Designing a nanobody against a high-potential iron-sulfur protein

The target is the high-potential iron-sulfur protein from Rhodovibrio: MSRRGFFGRAFATGAVALGAAKILSSREAHAQKAPKQAVQYQENPKGDQHCANCQFWIAPEGGSEMGQCQIVQGEISPDAWCNLWAKA

The starting nanobody, numbered sequentially along its chain, is: EVQLVESGGGLVQAGGSLRLSCAASGFDSDHSLWTWYRQAPGKEREWVAAIDYYGVTLYADSVKGRFTISRDNSKNTVYLQMNSLKPEDTAVYYCNVILYGRGEPPLSYWGQGTQVTVSS

The predicted pose of the binder on its target:
């Protein structure tokens, strides 16, 4: 039950049409991630900064080379960078 | 709690202009990524423009040169100026903010959307 309609509010009104009024906002179900284009993503480090030393880095499993990011969509190279970088 | 309120949508003739606003309240982080997305009927939501914490602006190729994103920090509001509008710009436009502070998980918030309709 990961539902946190920001207006449990709407459910007060929708209590009526609720059966049919699906909650389309699923902010609490998934964090919507930004596309690489929106954050100046580059495949190379910027100085000493790179995804593998960023606080938002999600390390790959097993022998996989590519990981993920809490904020940015898609497969993320550990040597990449974006303008949201923050030291871990 | 964080709330985003979009405004400025409407019906406009091709070649015209609209200015969308996204006013925010209820957050206390100064690190934010503001993004406009749009979704036309039957299509997936697509990214339109972004402005980062430092004020750097980025645009999708389909709107580059016609749309301008800007921010007024004193009003906690982000704008999307849309010029030279085309029928293919018809969509519901959504404002999104991602808040990311040091040592805290990122949080993402959406507005309800505002309809833009461009008639030929």
């Amino acid at each position: 039950m990961s539902r946190r309609g920001f207006f449990g509010r709407a459910f007060a009104t929708g209590a009526v049409a609720l059966g049919a009024a699906k909650i389309l906002s699923s902010r609490e179900a998934h964090a919507q991630k930004a596309p690489k284009q929106a954050v100046q993503y580059q495949e190379n480090p910027k100085g000493d900064q790179h995804c593998a030393n960023c606080q938002f880095w999600i390390a790959p499993e097993g022998g996989s080379e590519m990981g993920q990011c809490q904020i940015v969509q898609g497969e993320i190279s550990p040597d990449a960078w974006c303008n949201l970088w923050a030291k871990a | 709690e964080v709330q985003l309120v979009e405004s400025g949508g409407g019906l406009v003739q091709a070649g015209g202009s609209l200015r969308l606003s996204c006013a925010a309240s209820g957050f206390d982080s100064d690190h934010s990524l503001w993004t406009w997305y749009r979704q036309a009927p039957g299509k997936e939501r697509e990214w339109v423009a972004a402005i980062d914490y430092y004020g750097v602006t980025l645009y999708a190729d389909s709107v580059k040169g016609r749309f301008t994103i800007s921010r007024d920090n004193s009003k906690n509001t982000v704008y999307l100026q849309m010029n030279s509008l085309k029928p293919e710009d018809t969509a519901v436009y959504y404002c999104n903010v991602i808040l990311y502070g040091r040592g805290e998980p990122p949080l993402s918030y959406w507005g309800q959307g505002t309809q833009v309709t461009v008639s030929s």

All structures and outcomes here are computed predictions, not experimental measurements.

Trial 1. The replacements are D52E in CDR2 and Y100D, R102Y and G103A in CDR3. D52 hydrogen-bonds to target N83, and Y100 packs on target F56, I71 and L84. R102 grazes target Q55 and K87, while the G103 backbone hydrogen-bonds to that Q55. Set against the starting design, the variant is predicted to bind far worse. It has no reliable pose. Placing a charged aspartate on a hydrophobic patch is a plausible cause, though the four changes cannot be separated.

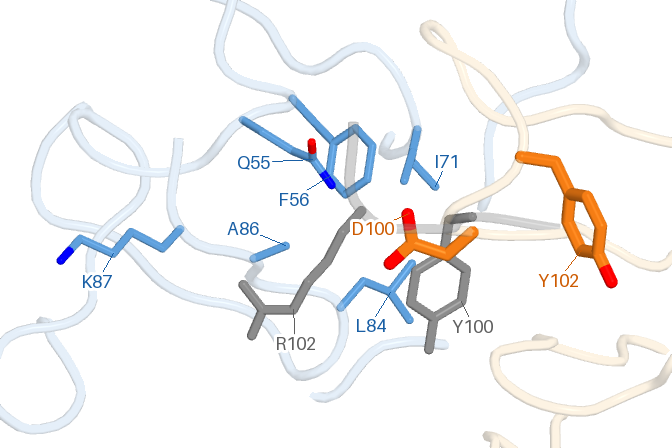
Y100D and R102Y are overlaid on the earlier pose near target Q55, F56, I71 and L84, with old side chains gray, new ones orange and target residues blue. The close-ups each come from a single predicted structure, whose polar contacts are dashed; a bond that most other predictions lack is treated as absent in the text.

Trial 2. G101A, P106I, S108N and Y109G all fall in CDR3. P106 rests on target F56, Q70 and I71, G101 brushes target Q55, S108 brushes target Q32, and Y109 has no stable contact. The variant behaves in the model as a severely compromised binder. Its position on the target is uncertain. Proline restricts a backbone and glycine frees it, so changing both may disturb the loop's shape.

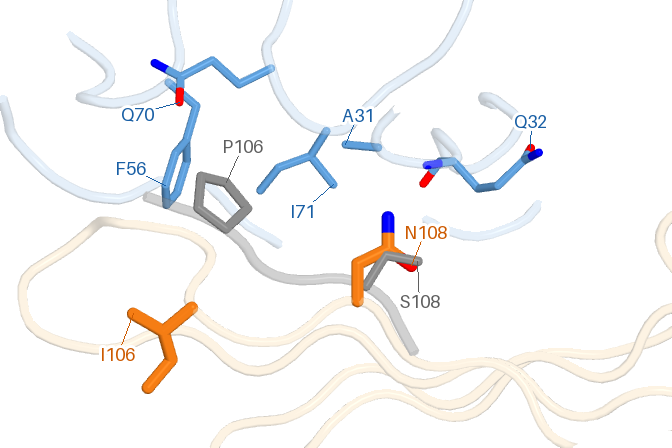
S108N and P106I are overlaid on the earlier pose near target Q32, F56, Q70 and I71.

Trial 3. L58S changes a CDR2 leucine that packs on target A38, V39 and Q40. The predicted verdict is an improved binder, and S58 is carried forward. The serine only skims target Q37, A38 and Q40, but the pose shifts and binder I98 gains packing on target K33. The leucine's contacts appear dispensable, and the benefit may come from how the whole nanobody settles.

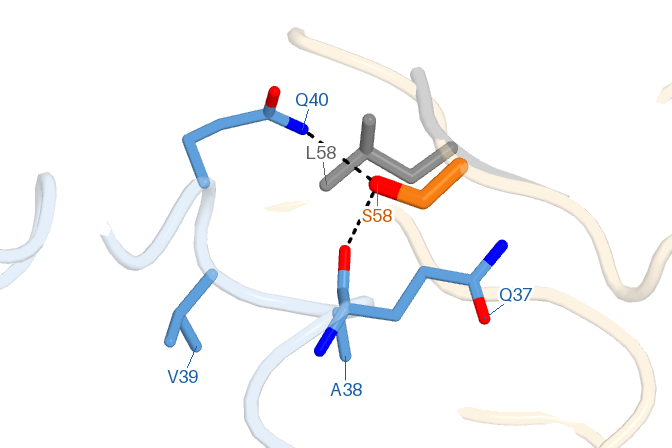
L58S is shown with target Q37, A38, V39 and Q40.

Trial 4. Y54K replaces a CDR2 tyrosine with no lasting target contact. Predicted binding is indistinguishable from that of the best design so far, so Y54 stays. The lysine hydrogen-bonds to the backbone of target N83, the binder's T57 backbone bonds to target Q40, and S58 packs on target A38. Exposed hydrogen bonds compete with water, which may explain why these add so little.

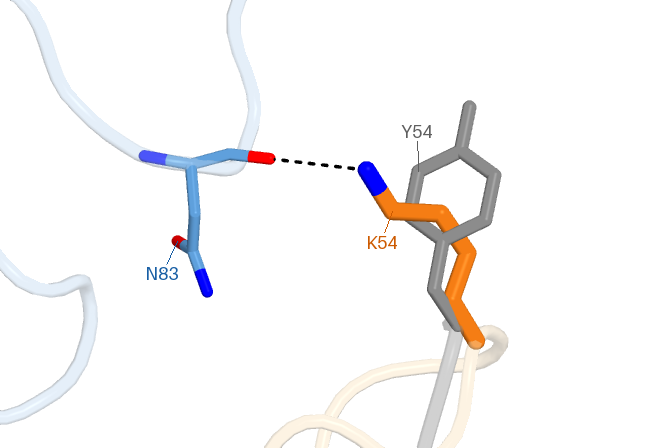
Y54K is shown beside target N83, with the old binder overlaid on the new pose.

Trial 5. Y100W enlarges the CDR3 aromatic that lies on target F56, I71 and L84. The variant is modelled as equivalent to the best design so far and is not kept. Tryptophan covers the same residues, and binder L33 gains packing on target L84. The patch seems to accept a larger ring without rewarding it.

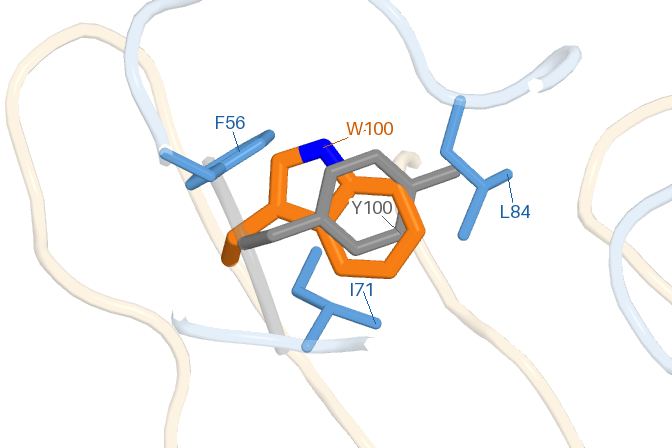
Y100W is shown against target F56, I71 and L84.

Trial 6. V56L, T57L and S58Y alter CDR2, and G101H alters CDR3. V56 packs on target Q40, which T57 just reaches. S58 skims target Q37, A38 and Q40, and G101 brushes target Q55. The computed verdict is an equivalent binder, and nothing is carried forward.

In a shifted pose, L56 keeps target Q40, L57 has no stable contact, and Y58 packs on target A38 and Q40 and hydrogen-bonds to target N83. The backbones of binder H101, G103 and E104 bond to target Q55, and binder Y109 meets target R27. However, binder A50 loses target A38 and I98 loses target K33, so gains and losses may cancel.

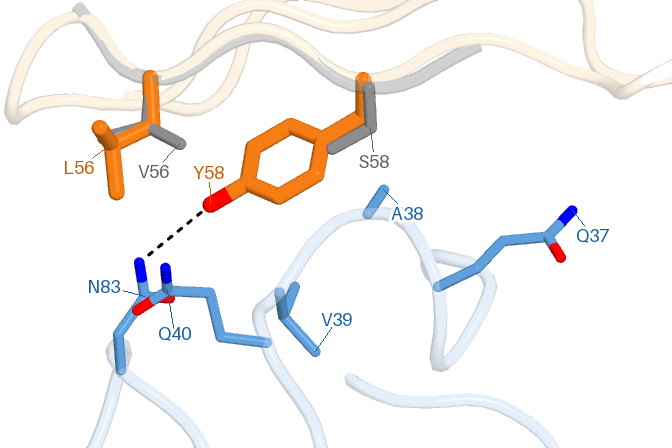
S58Y and V56L are shown near target A38, Q40 and N83, with the old binder overlaid on the new pose.

Trial 7. A50W, S58T and Y59D in CDR2 accompany E104D in CDR3. A50 packs on target A38, with S58 lightly touching alongside. The Y59 backbone hydrogen-bonds to target Q37, and E104 grazes target Q55. Binding is predicted to be far inferior to that of the best design so far. No dependable pose emerges. One possibility is that tryptophan cannot fit where alanine meets the target's short helix.

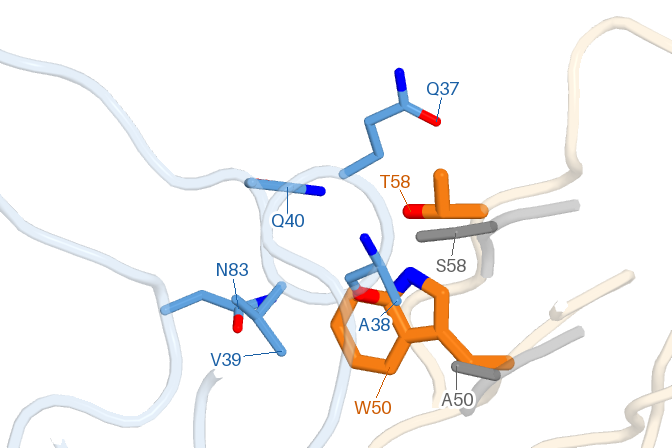
A50W and S58T are shown with target Q37, A38, V39, Q40 and N83.

Trial 8. A50I and D52S in CDR2 come with P105T and S108T in CDR3. A50 sits on target A38, D52 bonds to target N83, and P105 brushes target Q70. In the best design so far, S108 bonds to the backbone of target A29 and packs on target H30. The model treats the variant as a badly compromised binder. It cannot be placed with confidence. Crowding at position 50 and loss of the aspartate's bond are both candidate causes.

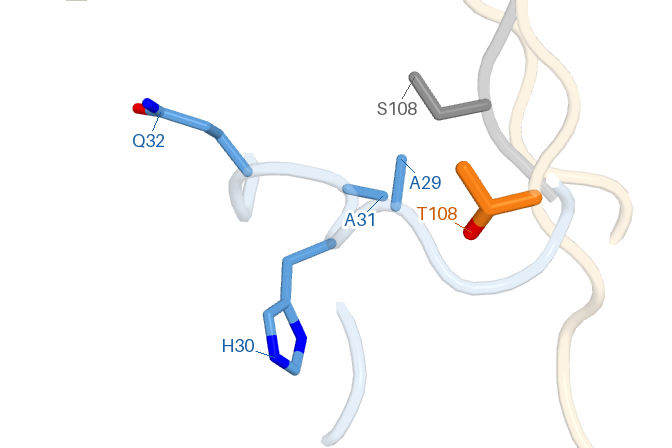
S108T is shown with target A29, H30, A31 and Q32.

Trial 9. The replacements are L33W in CDR1, S58D in CDR2, and Y100F and P106M in CDR3. L33 lightly touches target A34, A38, V39 and L84, and S58 skims target Q37, A38 and Q40. Y100 and P106 both pack on target F56 and I71. The predicted verdict is a greatly impaired binder. The pose is unresolved. Y100F is chemically mild, so suspicion falls more on the bulky tryptophan, the new charge or the lost proline.

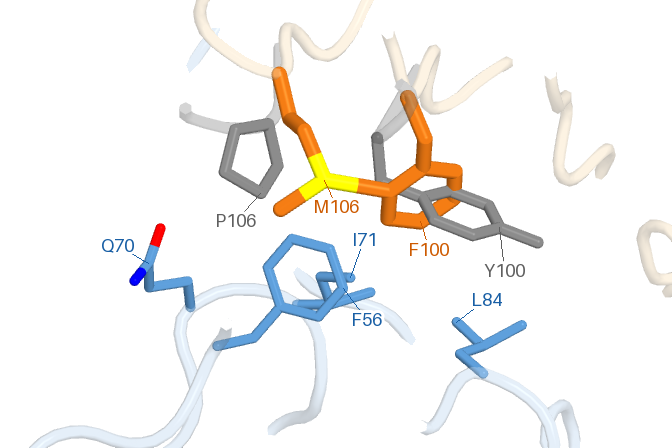
P106M and Y100F are overlaid on the earlier pose near target F56, Q70, I71 and L84.

Trial 10. I98Y, Y100I, P106T and L107T rework CDR3. I98 packs on target K33, A34 and I71, Y100 on target F56, I71 and L84, and P106 on target F56, Q70 and I71. L107 has no stable contact. Predicted binding is inferior to that of the best design so far.

Y98 keeps target K33 and A34 and bonds to the backbone of target Q32, but leaves I71. I100 loses target L84, T106 only grazes target Q70, and T107 remains uninvolved. Thinner coverage of the hydrophobic patch probably outweighs the gains, which include binder T57 bonding to target Q40 and S58 packing on target A38.

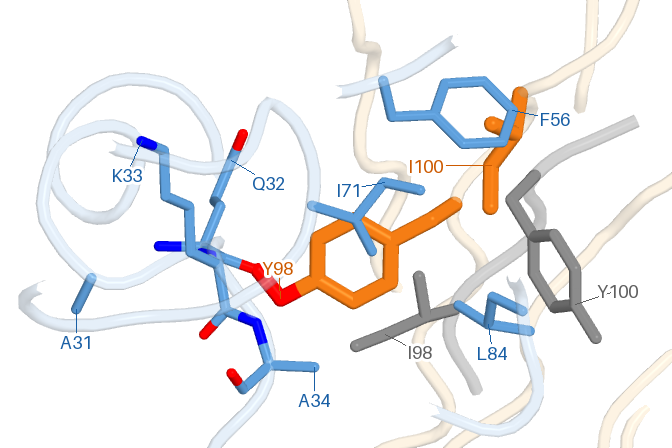
I98Y and Y100I are shown with target Q32, K33, A34, F56, I71 and L84.

Trial 11. L33I, A50E, Y54D and I98T span all three CDRs. L33 lightly touches target A34, A38, V39 and L84, A50 packs on target A38, Y54 has no lasting contact, and I98 lies on target K33, A34 and I71. The variant is expected to be a much weaker binder. No trustworthy pose is found. Glutamate and threonine bring polar groups to nonpolar contacts, which may be costly.

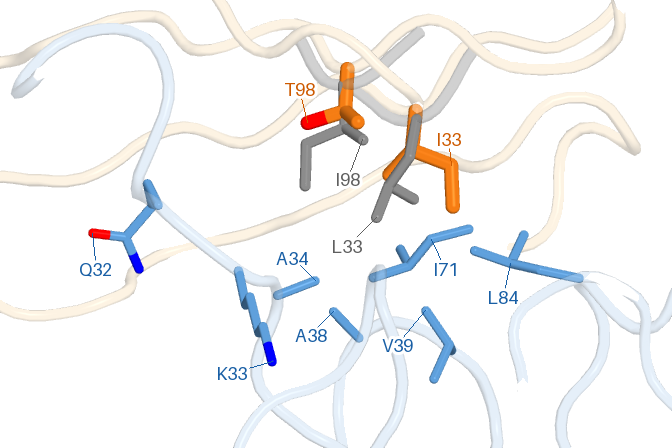
I98T and L33I are overlaid on the earlier pose near target K33, A34, A38, I71 and L84.

Trial 12. I98V trims a carbon from the CDR3 residue that packs on target K33, A34 and I71. The computed verdict is an equivalent binder, so I98 stays. Valine makes only glancing contact with target I71, while the pose shifts and the binder's E104 backbone bonds to target Q55. Either that bond compensates or the isoleucine's packing contributes little.

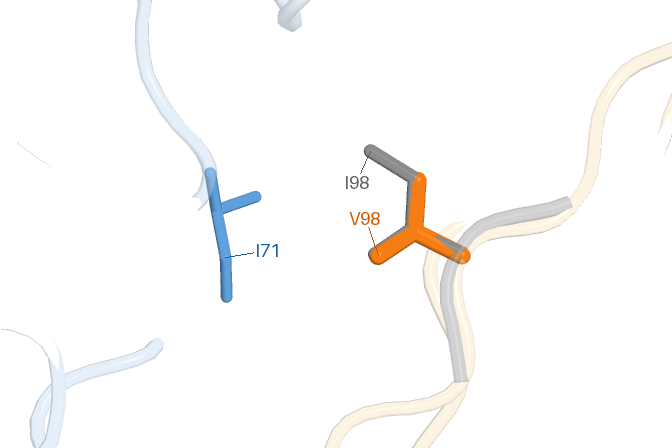
I98V is shown beside target I71, with the old binder overlaid on the new pose.

Trial 13. W34V in CDR1 and Y54K in CDR2 join Y100L and G101F in CDR3. W34 and Y54 have no steady contacts, Y100 covers target F56, I71 and L84, and G101 brushes target Q55. Binding is predicted to be superior to that of the best design so far, and all four replacements are carried forward.

L100 covers the same patch, suggesting that a ring is unnecessary there. K54 bonds to the backbone of target N83, the F101 backbone bonds to target Q55, and V34 stays out of contact. The pose shifts, bringing binder L33 and Y53 onto target L84 while I98 loses its packing. Better enclosure of target L84 may help. Y54K alone made little difference, and none of the other replacements is isolated.

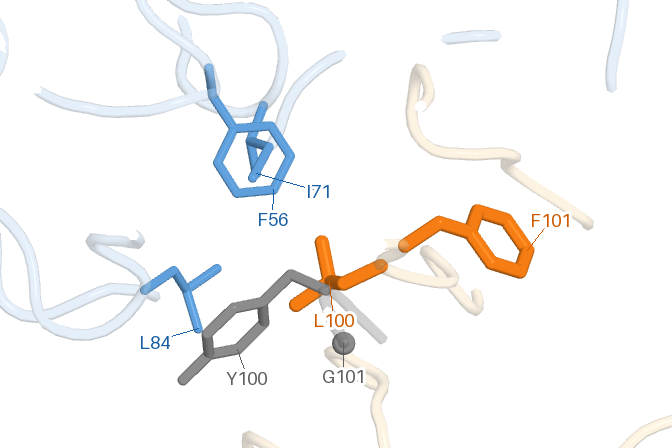
Y100L and G101F are shown with target F56, I71 and L84.

Trial 14. R102K changes a CDR3 arginine that now hydrogen-bonds to the backbone of target K87. The variant behaves in the model like the best design so far, and R102 stays. Lysine keeps the charge but loses the bond, merely grazing target Q55. That bond therefore seems to matter little by itself.

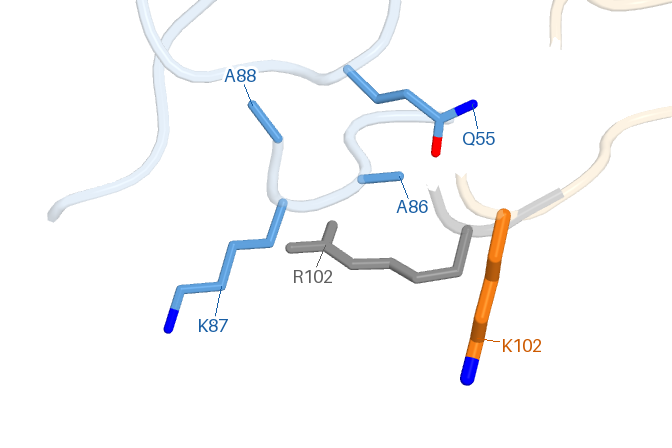
R102K is shown with target Q55, A86, K87 and A88.

Trial 15. Y53A and S58V in CDR2 come with L100I and R102A in CDR3. Y53 packs on target L84, and L100 on target F56, I71 and L84. S58 now bonds to the backbone of target Q37, and R102 to that of target K87. The predicted verdict is a heavily impaired binder.

I100 keeps the patch and binder P106 gains target I71, but A53 loses contact, V58 packs on target A38 without a hydrogen bond, and A102 only brushes target Q55. Binder L33, K54 and V56 also lose their holds on target L84, N83 and Q40, respectively. The likely problem is a broad loosening of CDR2 and its neighbours.

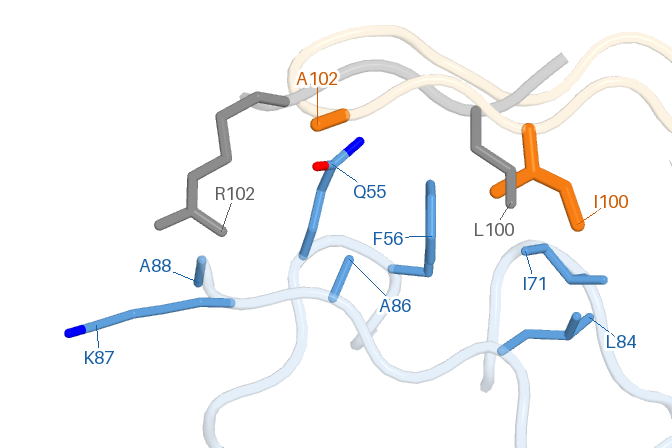
L100I and R102A are shown with target Q55, F56, I71, L84 and K87.

Trial 16. The replacements are S29V and S32N in CDR1, Y53H in CDR2 and E104R in CDR3. Neither serine has a stable contact, Y53 packs on target L84, and the E104 backbone bonds to target Q55. Set against the best design so far, the variant is predicted to bind better, and all four are kept.

V29 and N32 remain out of contact, H53 still packs on target L84, and R104 only grazes target Q55. In a shifted pose, binder I98 regains target K33 and I71 and P106 packs on target I71, although L33 leaves target L84. Closer CDR3 packing may account for the gain, but the new side chains' own contacts do not explain it.

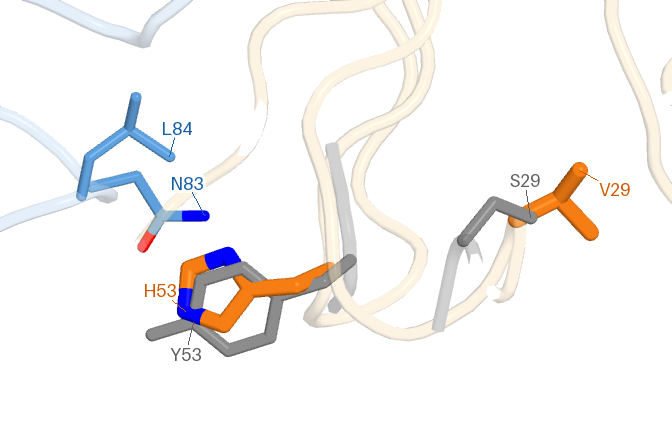
Y53H and S29V are shown with target N83 and L84.

The overall best design comes from trial 16. It carries S29V, S32N, W34V, Y53H, Y54K, L58S, Y100L, G101F and E104R, has a confidently modelled interface, and is predicted to bind far better than the start.

Its sequence is: EVQLVESGGGLVQAGGSLRLSCAASGFDVDHNLVTWYRQAPGKEREWVAAIDHKGVTSYADSVKGRFTISRDNSKNTVYLQMNSLKPEDTAVYYCNVILLFRGRPPLSYWGQGTQVTVSS

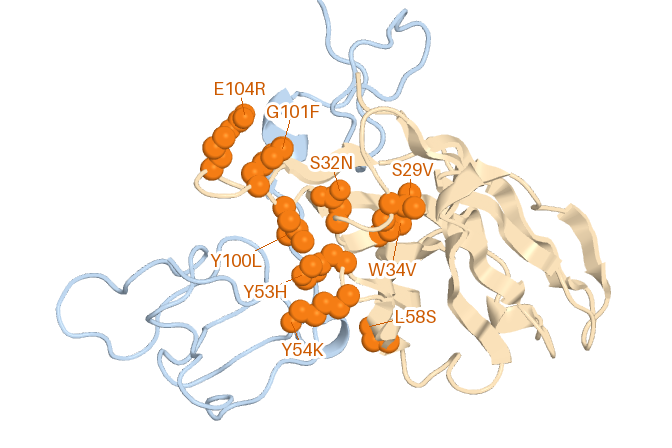
The final complex shows the target in pale blue and the binder in pale orange, with side chains that differ from the start as orange spheres.

For this target, the predictions favor covering the hydrophobic patch of F56, I71 and L84. The binder does this with a sizeable nonpolar residue at 100 (leucine, tyrosine and tryptophan all serve), proline at 106 and a ring at 53, supported by isoleucine or valine at 98. Against target P35, Q37 and A38, they favor framework W47 and a small A50, with serine preferred to leucine at 58. Binder V56 rests on target Q40, and binder Y37, N96 and W110 surround target Q32.

The favored polar contacts run from binder D52 and K54 to target N83, from the Y59 backbone to target Q37, and from the F101 backbone and R102 to target Q55, though an extra hydrogen bond need not improve predicted binding. The predictions argue against bulk or charge at 50, charge at 100, and giving up D52, P106 or the ring at 53. Each of these was tried only alongside other replacements, so they are cautions rather than isolated effects.